# Designing a minibinder against a LysR-type helix-turn-helix protein

The target is a LysR-type helix-turn-helix domain-containing protein from Enterobacteriaceae; the sequence used may be just one domain.

Target sequence: MTTSRLHSLDIRLLRAFAVVAEENNISRAAQRLFISQPPLTRHIRHLEAQLGVTLFQRHSKGLILTDAGREVLEMIQPLLVLQNARWRH

Starting binder, 92 residues: MELNEDSELVKAVIRFLELLLRFRLKRNGLTVVESSREVFKDIIIYKFETNNGTKYVARLYVKDGKLNVEYYVIDNKGVRYDLFYITLPLSN

Predicted starting complex, target first:
């Protein structure tokens, strides 16, 4: 089960990542996604493992994007738009 | 619909994969020494060969109204390792 996650990149994980990046706060992102914080944290870690990159880092002002995270966010925006990601209304 | 390398979705996918490739190559100290793109009616194949003989391959095709993307690596011994697979519905 868990190893199959490394072969299938779920677009919903990319969407969750984008929401966390917009909020800079995992709790607010979880509220916006209608899930609790622990599963959201696991989704982000799963995505980082699938992509082979670290997307966020801890900072004194909360959770912030790494340089790689900013580049990934920029590159996935067209994908999310073309996939009709309704949560961005 | 016919797979087209100029479609906005295909371009977005390829730019995303190229970004991920850049991260992987930097982390492993590798460089691309050759790249190619082969466009067929039903399939587009992107290949990036690195300086140690490793090849990164993106194979794109349409099935059941969805864009399917296979992303994998072939190491210098010829062994294939799948990196990930994406399925994206085509918009109307």
């Amino acid at each position: 089960m868990t190893t199959s996650r490394l072969h299938s990149l779920d677009i919903r994980l990319l969407r969750a990542f984008a929401v966390v990046a917009e909020e800079n706060n995992i709790s607010r992102a979880a509220q916006r996604l209608f899930i609790s914080q622990p599963p959201l944290t696991r989704h982000i870690r799963h995505l980082e493992a699938q992509l082979g990159v670290t997307l966020f880092q801890r900072h004194s002002k909360g959770l912030i994007l790494t340089d790689a995270g900013r580049e990934v966010l920029e590159m996935i925006q067209p994908l999310l738009v073309l996939q009709n990601a309704r949560w961005r209304h | 619909m016919e797979l087209n390398e100029d479609s906005e979705l295909v371009k977005a996918v390829i730019r995303f994969l190229e970004l991920l490739l850049r991260f992987r190559l930097k982390r492993n100290g590798l460089t691309v020494v050759e790249s190619s793109r082969e466009v067929f009616k039903d399939i587009i194949i992107y290949k990036f060969e690195t300086n140690n003989g490793t090849k990164y391959v993106a194979r794109l095709y349409v099935k059941d109204g969805k864009l399917n993307v296979e992303y994998y690596v072939i190491d210098n011994k010829g062994v294939r390792y799948d990196l990930f697979y994406i399925t994206l519905p085509l918009s109307n």

The site combines the target's N-terminal loop, the stretch from Gln50 to Val53 and a helical face running from Ala68 to Gln83. The binder approaches it with helix 1 and strand 5.

All structures and outcomes here are computed, with nothing measured in the lab. Each design adds mutations to the baseline, the best sequence so far, and is compared with it.

## Design 1: F84Y and L88A

F84Y and L88A, both on strand 5, come out behind in the prediction. Binder Phe84 rests against target His7 and Leu9. Tyrosine keeps Leu9 but trades His7 for Gln50, hydrogen bonding to its backbone, while binder Tyr85 picks up target Leu6. Ala88 loses the leucine's contacts with target Ile11 and Gln83. That lost packing may outweigh the gains, though neither mutation is isolated.

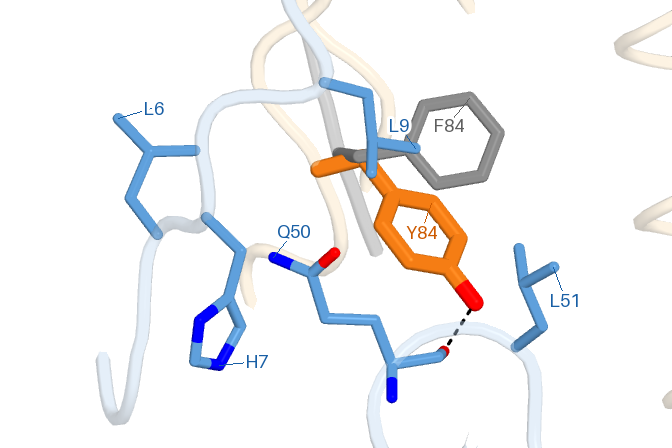
F84Y near target His7, Leu9 and Gln50, with the old side chain gray, the new one orange and target residues blue. Throughout, dashed lines are the polar contacts of just the one model drawn; only those that persist from model to model count as bonds in the text.

## Design 2: E8R and A12Q

With E8R and A12Q on helix 1, the prediction is about level. Arg8 touches target Leu82 just as glutamate does. Gln12 extends alanine's contact with target Leu79 to Pro78 and Leu82. Elsewhere, binder Phe16 gains target Leu51 and binder Phe23 loses target Val72. This end of the helix seems to tolerate long polar side chains, but the starting design remains the baseline.

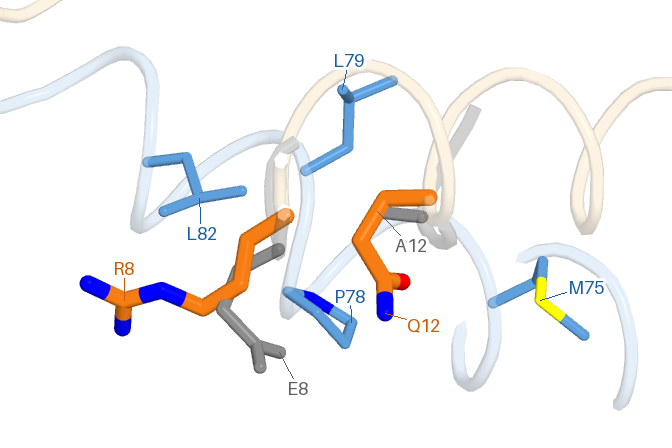
E8R and A12Q beside target Pro78, Leu79 and Leu82.

## Design 3: R15Y and F16R

The helix 1 pair R15Y and F16R is strongly disfavored by the calculation. In the baseline, Arg15 lies against target Met75, and Phe16 sits among target Leu9, Met75, Ile76 and Leu79. The variant cannot be placed reliably on the target. Burying a charge in that hydrophobic patch is a plausible cause, although Tyr15 may contribute.

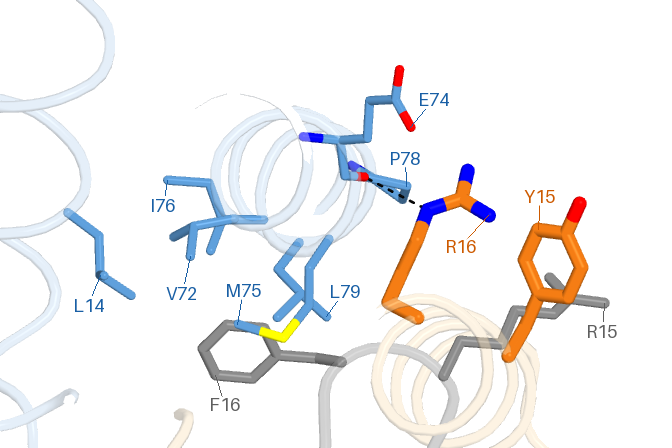
R15Y and F16R with target Met75, Ile76 and Leu79.

## Design 4: R15Y and F16W

Combining R15Y with F16W also underperforms badly in silico, again leaving the binding mode uncertain. Tryptophan preserves the aromatic character of binder Phe16, but its larger ring system may not fit between target Met75, Ile76 and Leu79. Since Tyr15 appears in this design and the last, its effect cannot be separated from that of position 16.

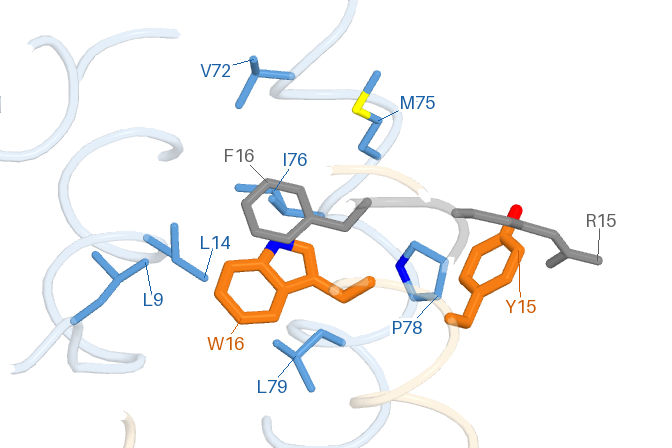
R15Y and F16W near target Leu9, Met75, Ile76 and Leu79.

## Design 5: F84T

F84T alone is predicted to impair binding. Threonine makes a hydrogen bond to the backbone of target His7, but gives up the ring's packing against His7 and Leu9. At this strand position, nonpolar coverage appears to be worth more than an added polar bond.

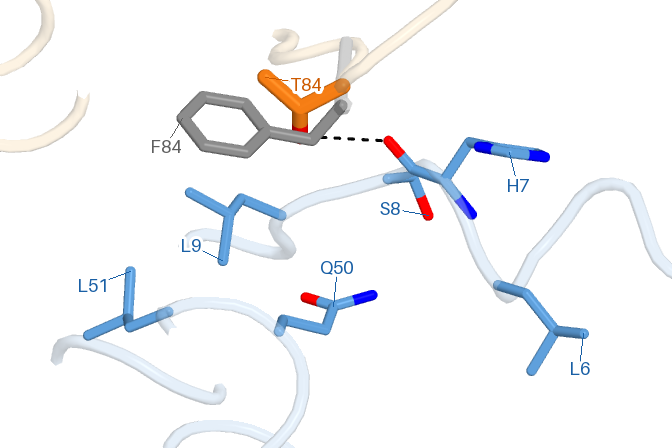
F84T beside target His7, Ser8 and Leu9.

## Design 6: F23L

F23L, on helix 1, comes out ahead in the prediction. Phenylalanine contacts target Val53, Ala68, Glu71 and Val72, whereas leucine keeps only Val53 and Ala68. The lost contacts do not themselves explain the gain. Perhaps the smaller, still hydrophobic side chain lets the helix settle more comfortably. This design becomes the baseline.

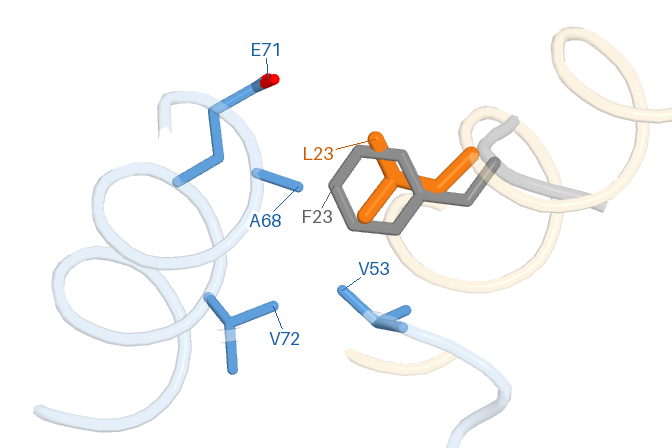
F23L among target Val53, Ala68, Glu71 and Val72.

## Design 7: L19Y

The calculation strongly disfavors L19Y. Binder Leu19, a helical turn from Leu23, nestles against target Glu71, Val72 and Met75. Tyrosine retains these partners and adds a hydrogen bond to Glu71, but binder Phe16 loses target Met75. The larger ring may disturb neighboring packing by more than the new bond repays.

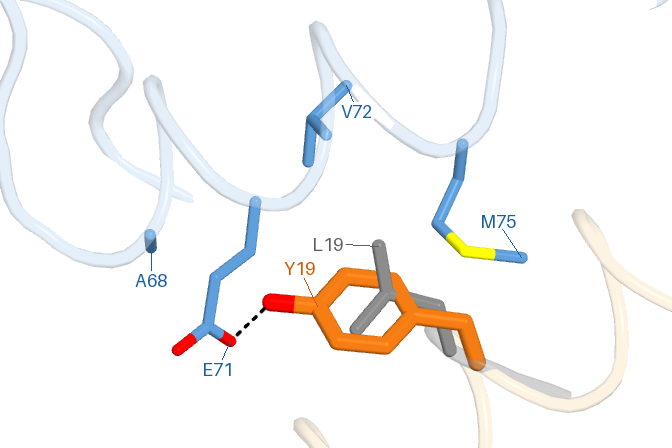
L19Y against target Glu71, Val72 and Met75.

## Design 8: E8D and R22E

E8D with R22E is inferior by the score. On helix 1, Asp8 meets target Leu82, which Glu8 only grazes in this baseline. Arg22 forms a salt bridge with target Glu71 in the starting design and now touches it lightly; Glu22 has no lasting contact. Putting an acid near Glu71 is the likelier cost, though the mutations are only tested together.

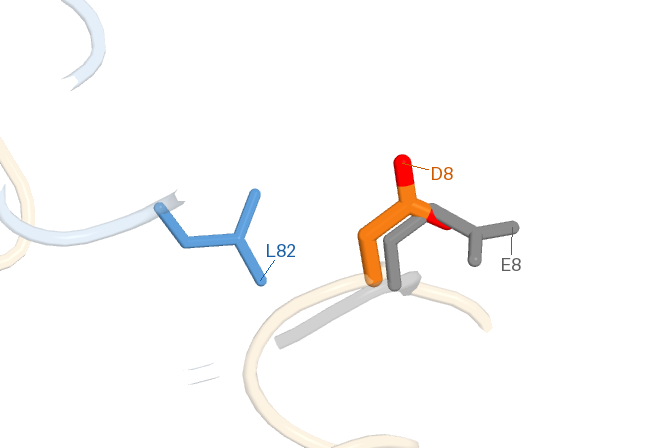
E8D next to target Leu82.

## Design 9: L19I and E70V

L19I and E70V together fall far behind in the prediction. Ile19 keeps target Glu71 and Met75 but misses Val72, and binder Phe16 again loses Met75. Binder position 70, on strand 4, stays clear of the target with either residue. Isoleucine branches closer to the backbone than leucine and may fit poorly here, although an effect of Val70 on the binder's fold remains possible.

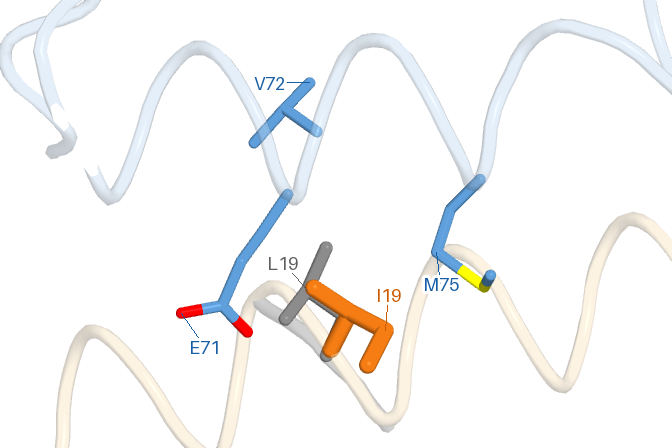
L19I with target Glu71, Val72 and Met75.

## Design 10: R15E and R24G

The variant carrying R15E and R24G underperforms in silico. Binder position 15 only brushes target Met75, before and after. Gly24 gives up arginine's faint contact with target Leu51. Such small changes explain little. Glycine may destabilize helix 1, or removing positive charge may be unfavorable near the acidic target Glu71.

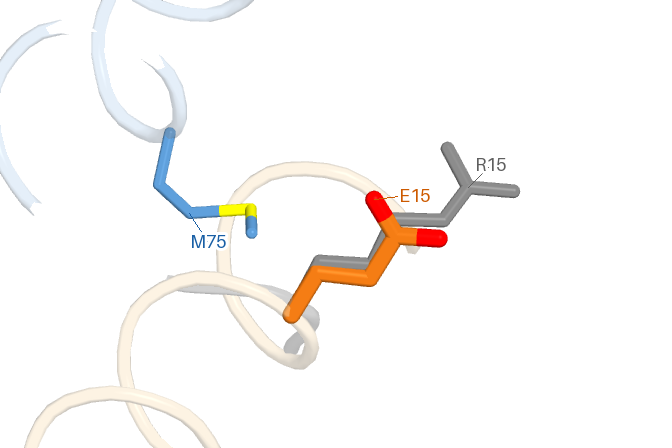
R15E beside target Met75.

## Design 11: L9H and F16T

L9H plus F16T is predicted to impair binding severely. In the baseline, binder Leu9 covers target Leu82, while Phe16 fills the patch formed by target Leu9, Met75, Ile76 and Leu79. Both helix 1 replacements are more polar, and no dependable complex emerges. Lost hydrophobic packing is a reasonable explanation, with each mutation's share unknown.

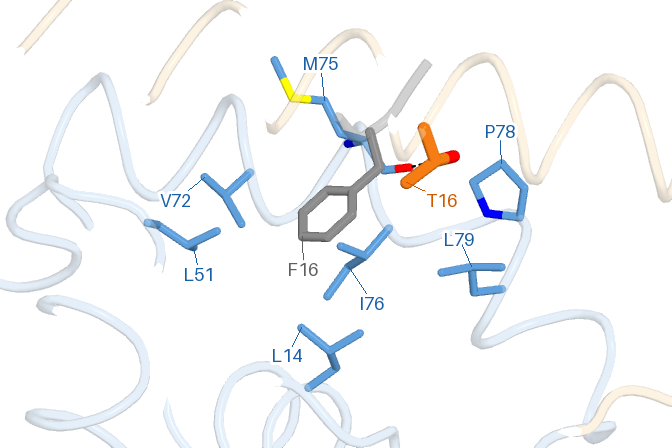
F16T near target Met75, Ile76 and Leu79.

## Design 12: L19F

By the score, L19F is far inferior. Phenylalanine reaches target Glu71, Val72 and Met75, as leucine does, but binder Leu23 loses target Ala68. The tyrosine and isoleucine variants also cost a neighboring residue a contact. Together they suggest that position 19 needs leucine's particular shape for the rest of the helix to seat well.

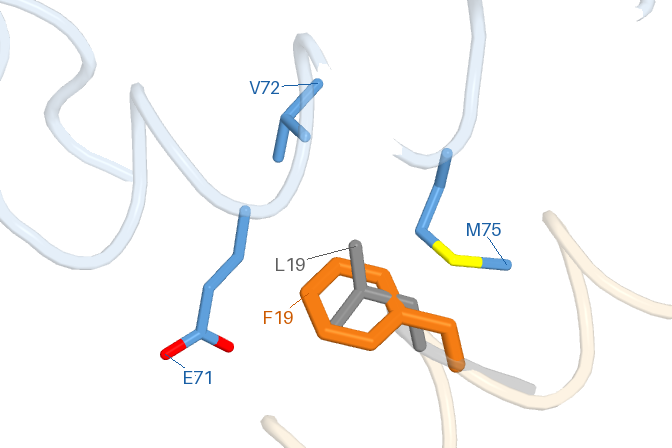
L19F against target Glu71, Val72 and Met75.

## Design 13: F16K and F84M

F16K with F84M comes out far behind in the prediction. The mutations remove the helix 1 ring lying against target Leu9, Met75, Ile76 and Leu79, and the strand 5 ring that now touches target Leu9 and Leu51. The variant's placement is too uncertain to assign new contacts. Methionine is at least nonpolar, so lysine in a hydrophobic patch is the stronger suspect.

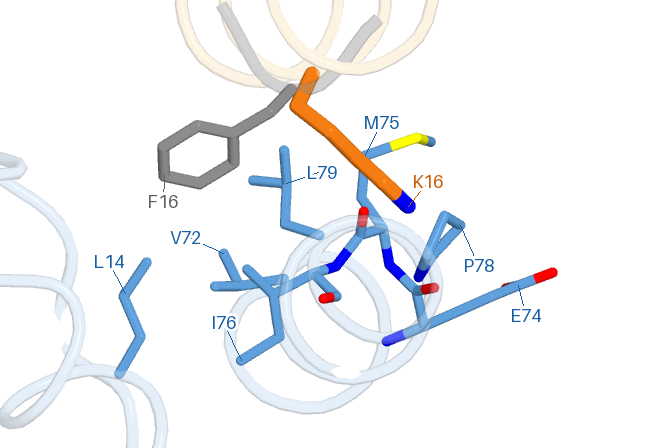
F16K near target Met75, Ile76 and Leu79, with the variant laid onto the baseline's pose.

## Design 14: R15A

R15A leaves predicted binding essentially unchanged. Alanine, like arginine, only skims target Met75, and binder Pro89 loses its backbone hydrogen bond to target Gln83 without evident cost. The arginine side chain seems dispensable, which points toward position 16 in designs 3 and 4 without clearing Tyr15. The baseline keeps Arg15.

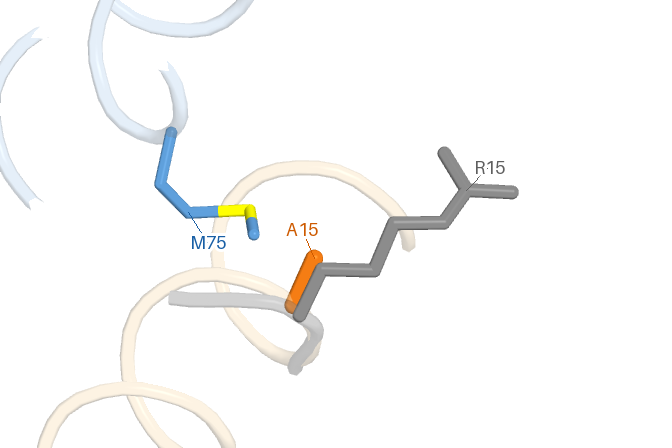
R15A next to target Met75.

## Design 15: V13Y and L23F

V13Y and L23F, both on helix 1, are heavily disfavored by the calculation. Tyr13 presses against target Leu79, which valine only grazes. Phe23 restores contact with target Glu71 and Val72 alongside Val53 and Ala68, while the backbone bond from binder Pro89 to target Gln83 disappears. Undoing F23L probably accounts for some of the drop, and the bulky tyrosine may add crowding.

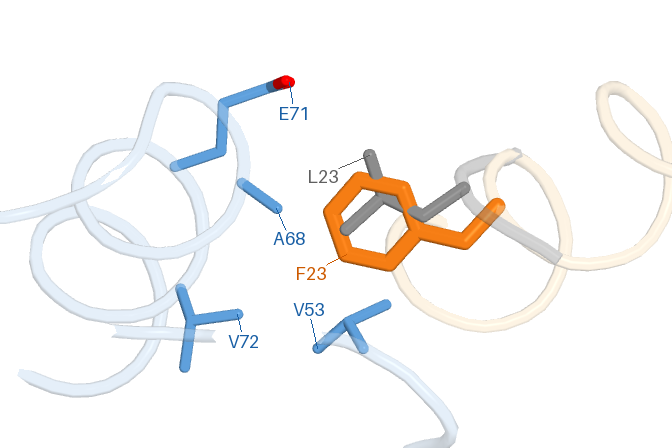
L23F among target Val53, Ala68, Glu71 and Val72.

## Design 16: Y85S and P89T

Y85S and P89T, on strand 5, outperform the baseline in silico. Ser85 sheds tyrosine's packing against target Leu6, His7 and Ser8 but preserves the backbone-to-backbone hydrogen bonds with His7 and Leu9. Thr89 keeps the backbone bond to target Gln83 and drops proline's contacts with target Arg86 and Trp87.

The contacts offer no direct explanation. Threonine suits a strand better than proline does, and a small serine may ease pairing with the target's loop, but neither can be credited alone. Both mutations join F23L in the baseline.

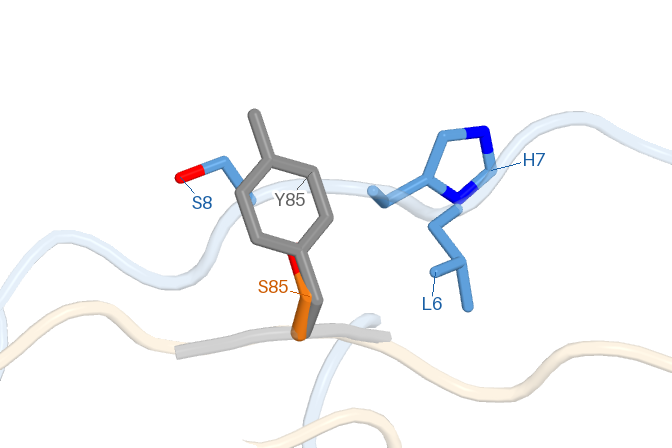
Y85S alongside target Leu6, His7 and Ser8.

## Design 17: R27K

R27K makes no appreciable difference to the prediction. Lysine, like arginine, donates a hydrogen bond from helix 1 to the backbone of target Gly52, so either long basic side chain seems adequate. Binder Val13 loses target Leu79, and binder Phe16 loses Met75 and Leu79, without a clear penalty. Arg27 is retained.

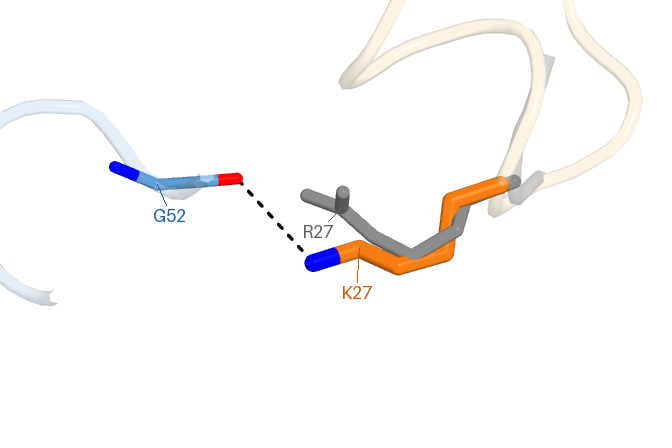
R27K near target Gly52.

## The final design

Design 16, carrying F23L, Y85S and P89T, is the best overall. It comes out far ahead of the start in the prediction, with a confidently modelled interface.

Final sequence: MELNEDSELVKAVIRFLELLLRLRLKRNGLTVVESSREVFKDIIIYKFETNNGTKYVARLYVKDGKLNVEYYVIDNKGVRYDLFSITLTLSN

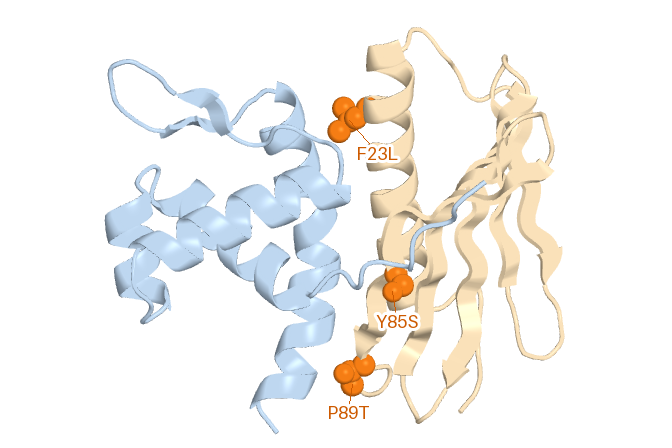
The final complex, with the target pale blue, the binder pale orange and side chains that differ from the start as orange spheres.

## What this target wants from a binder

The predictions favor a hydrophobic helix face with closely matched side chains. Binder Phe16 covers target Leu51, Met75, Ile76 and Leu79; every replacement fares very poorly, though always alongside another mutation. Position 19 favors leucine against target Glu71, Val72 and Met75, and position 23 favors leucine over phenylalanine against target Val53 and Ala68. Binder Leu9 and Leu20 extend this face to target Leu82 and Leu51, respectively.

At the edge, the predictions support keeping binder Arg22 near target Glu71 and a basic residue at position 27 for the backbone of target Gly52. Binder positions 8, 12 and 15 appear more permissive.

Along strand 5, the favored arrangement pairs the backbone of binder Ser85 with target His7 and Leu9, and bonds that of binder Thr89 to target Gln83. Nonpolar side chains flank these bonds: binder Phe84 and Ile86 against target Leu9, and binder Leu88 against target Ile11 and Gln83.

The calculations argue against aromatic rings at position 19 and a small polar residue at 84. Less directly, they discourage replacing Phe16, shortening Leu88, or placing an acid at 22 or glycine at 24. Extra contacts alone are a poor guide, since both predicted gains come with fewer contacts at the mutated positions.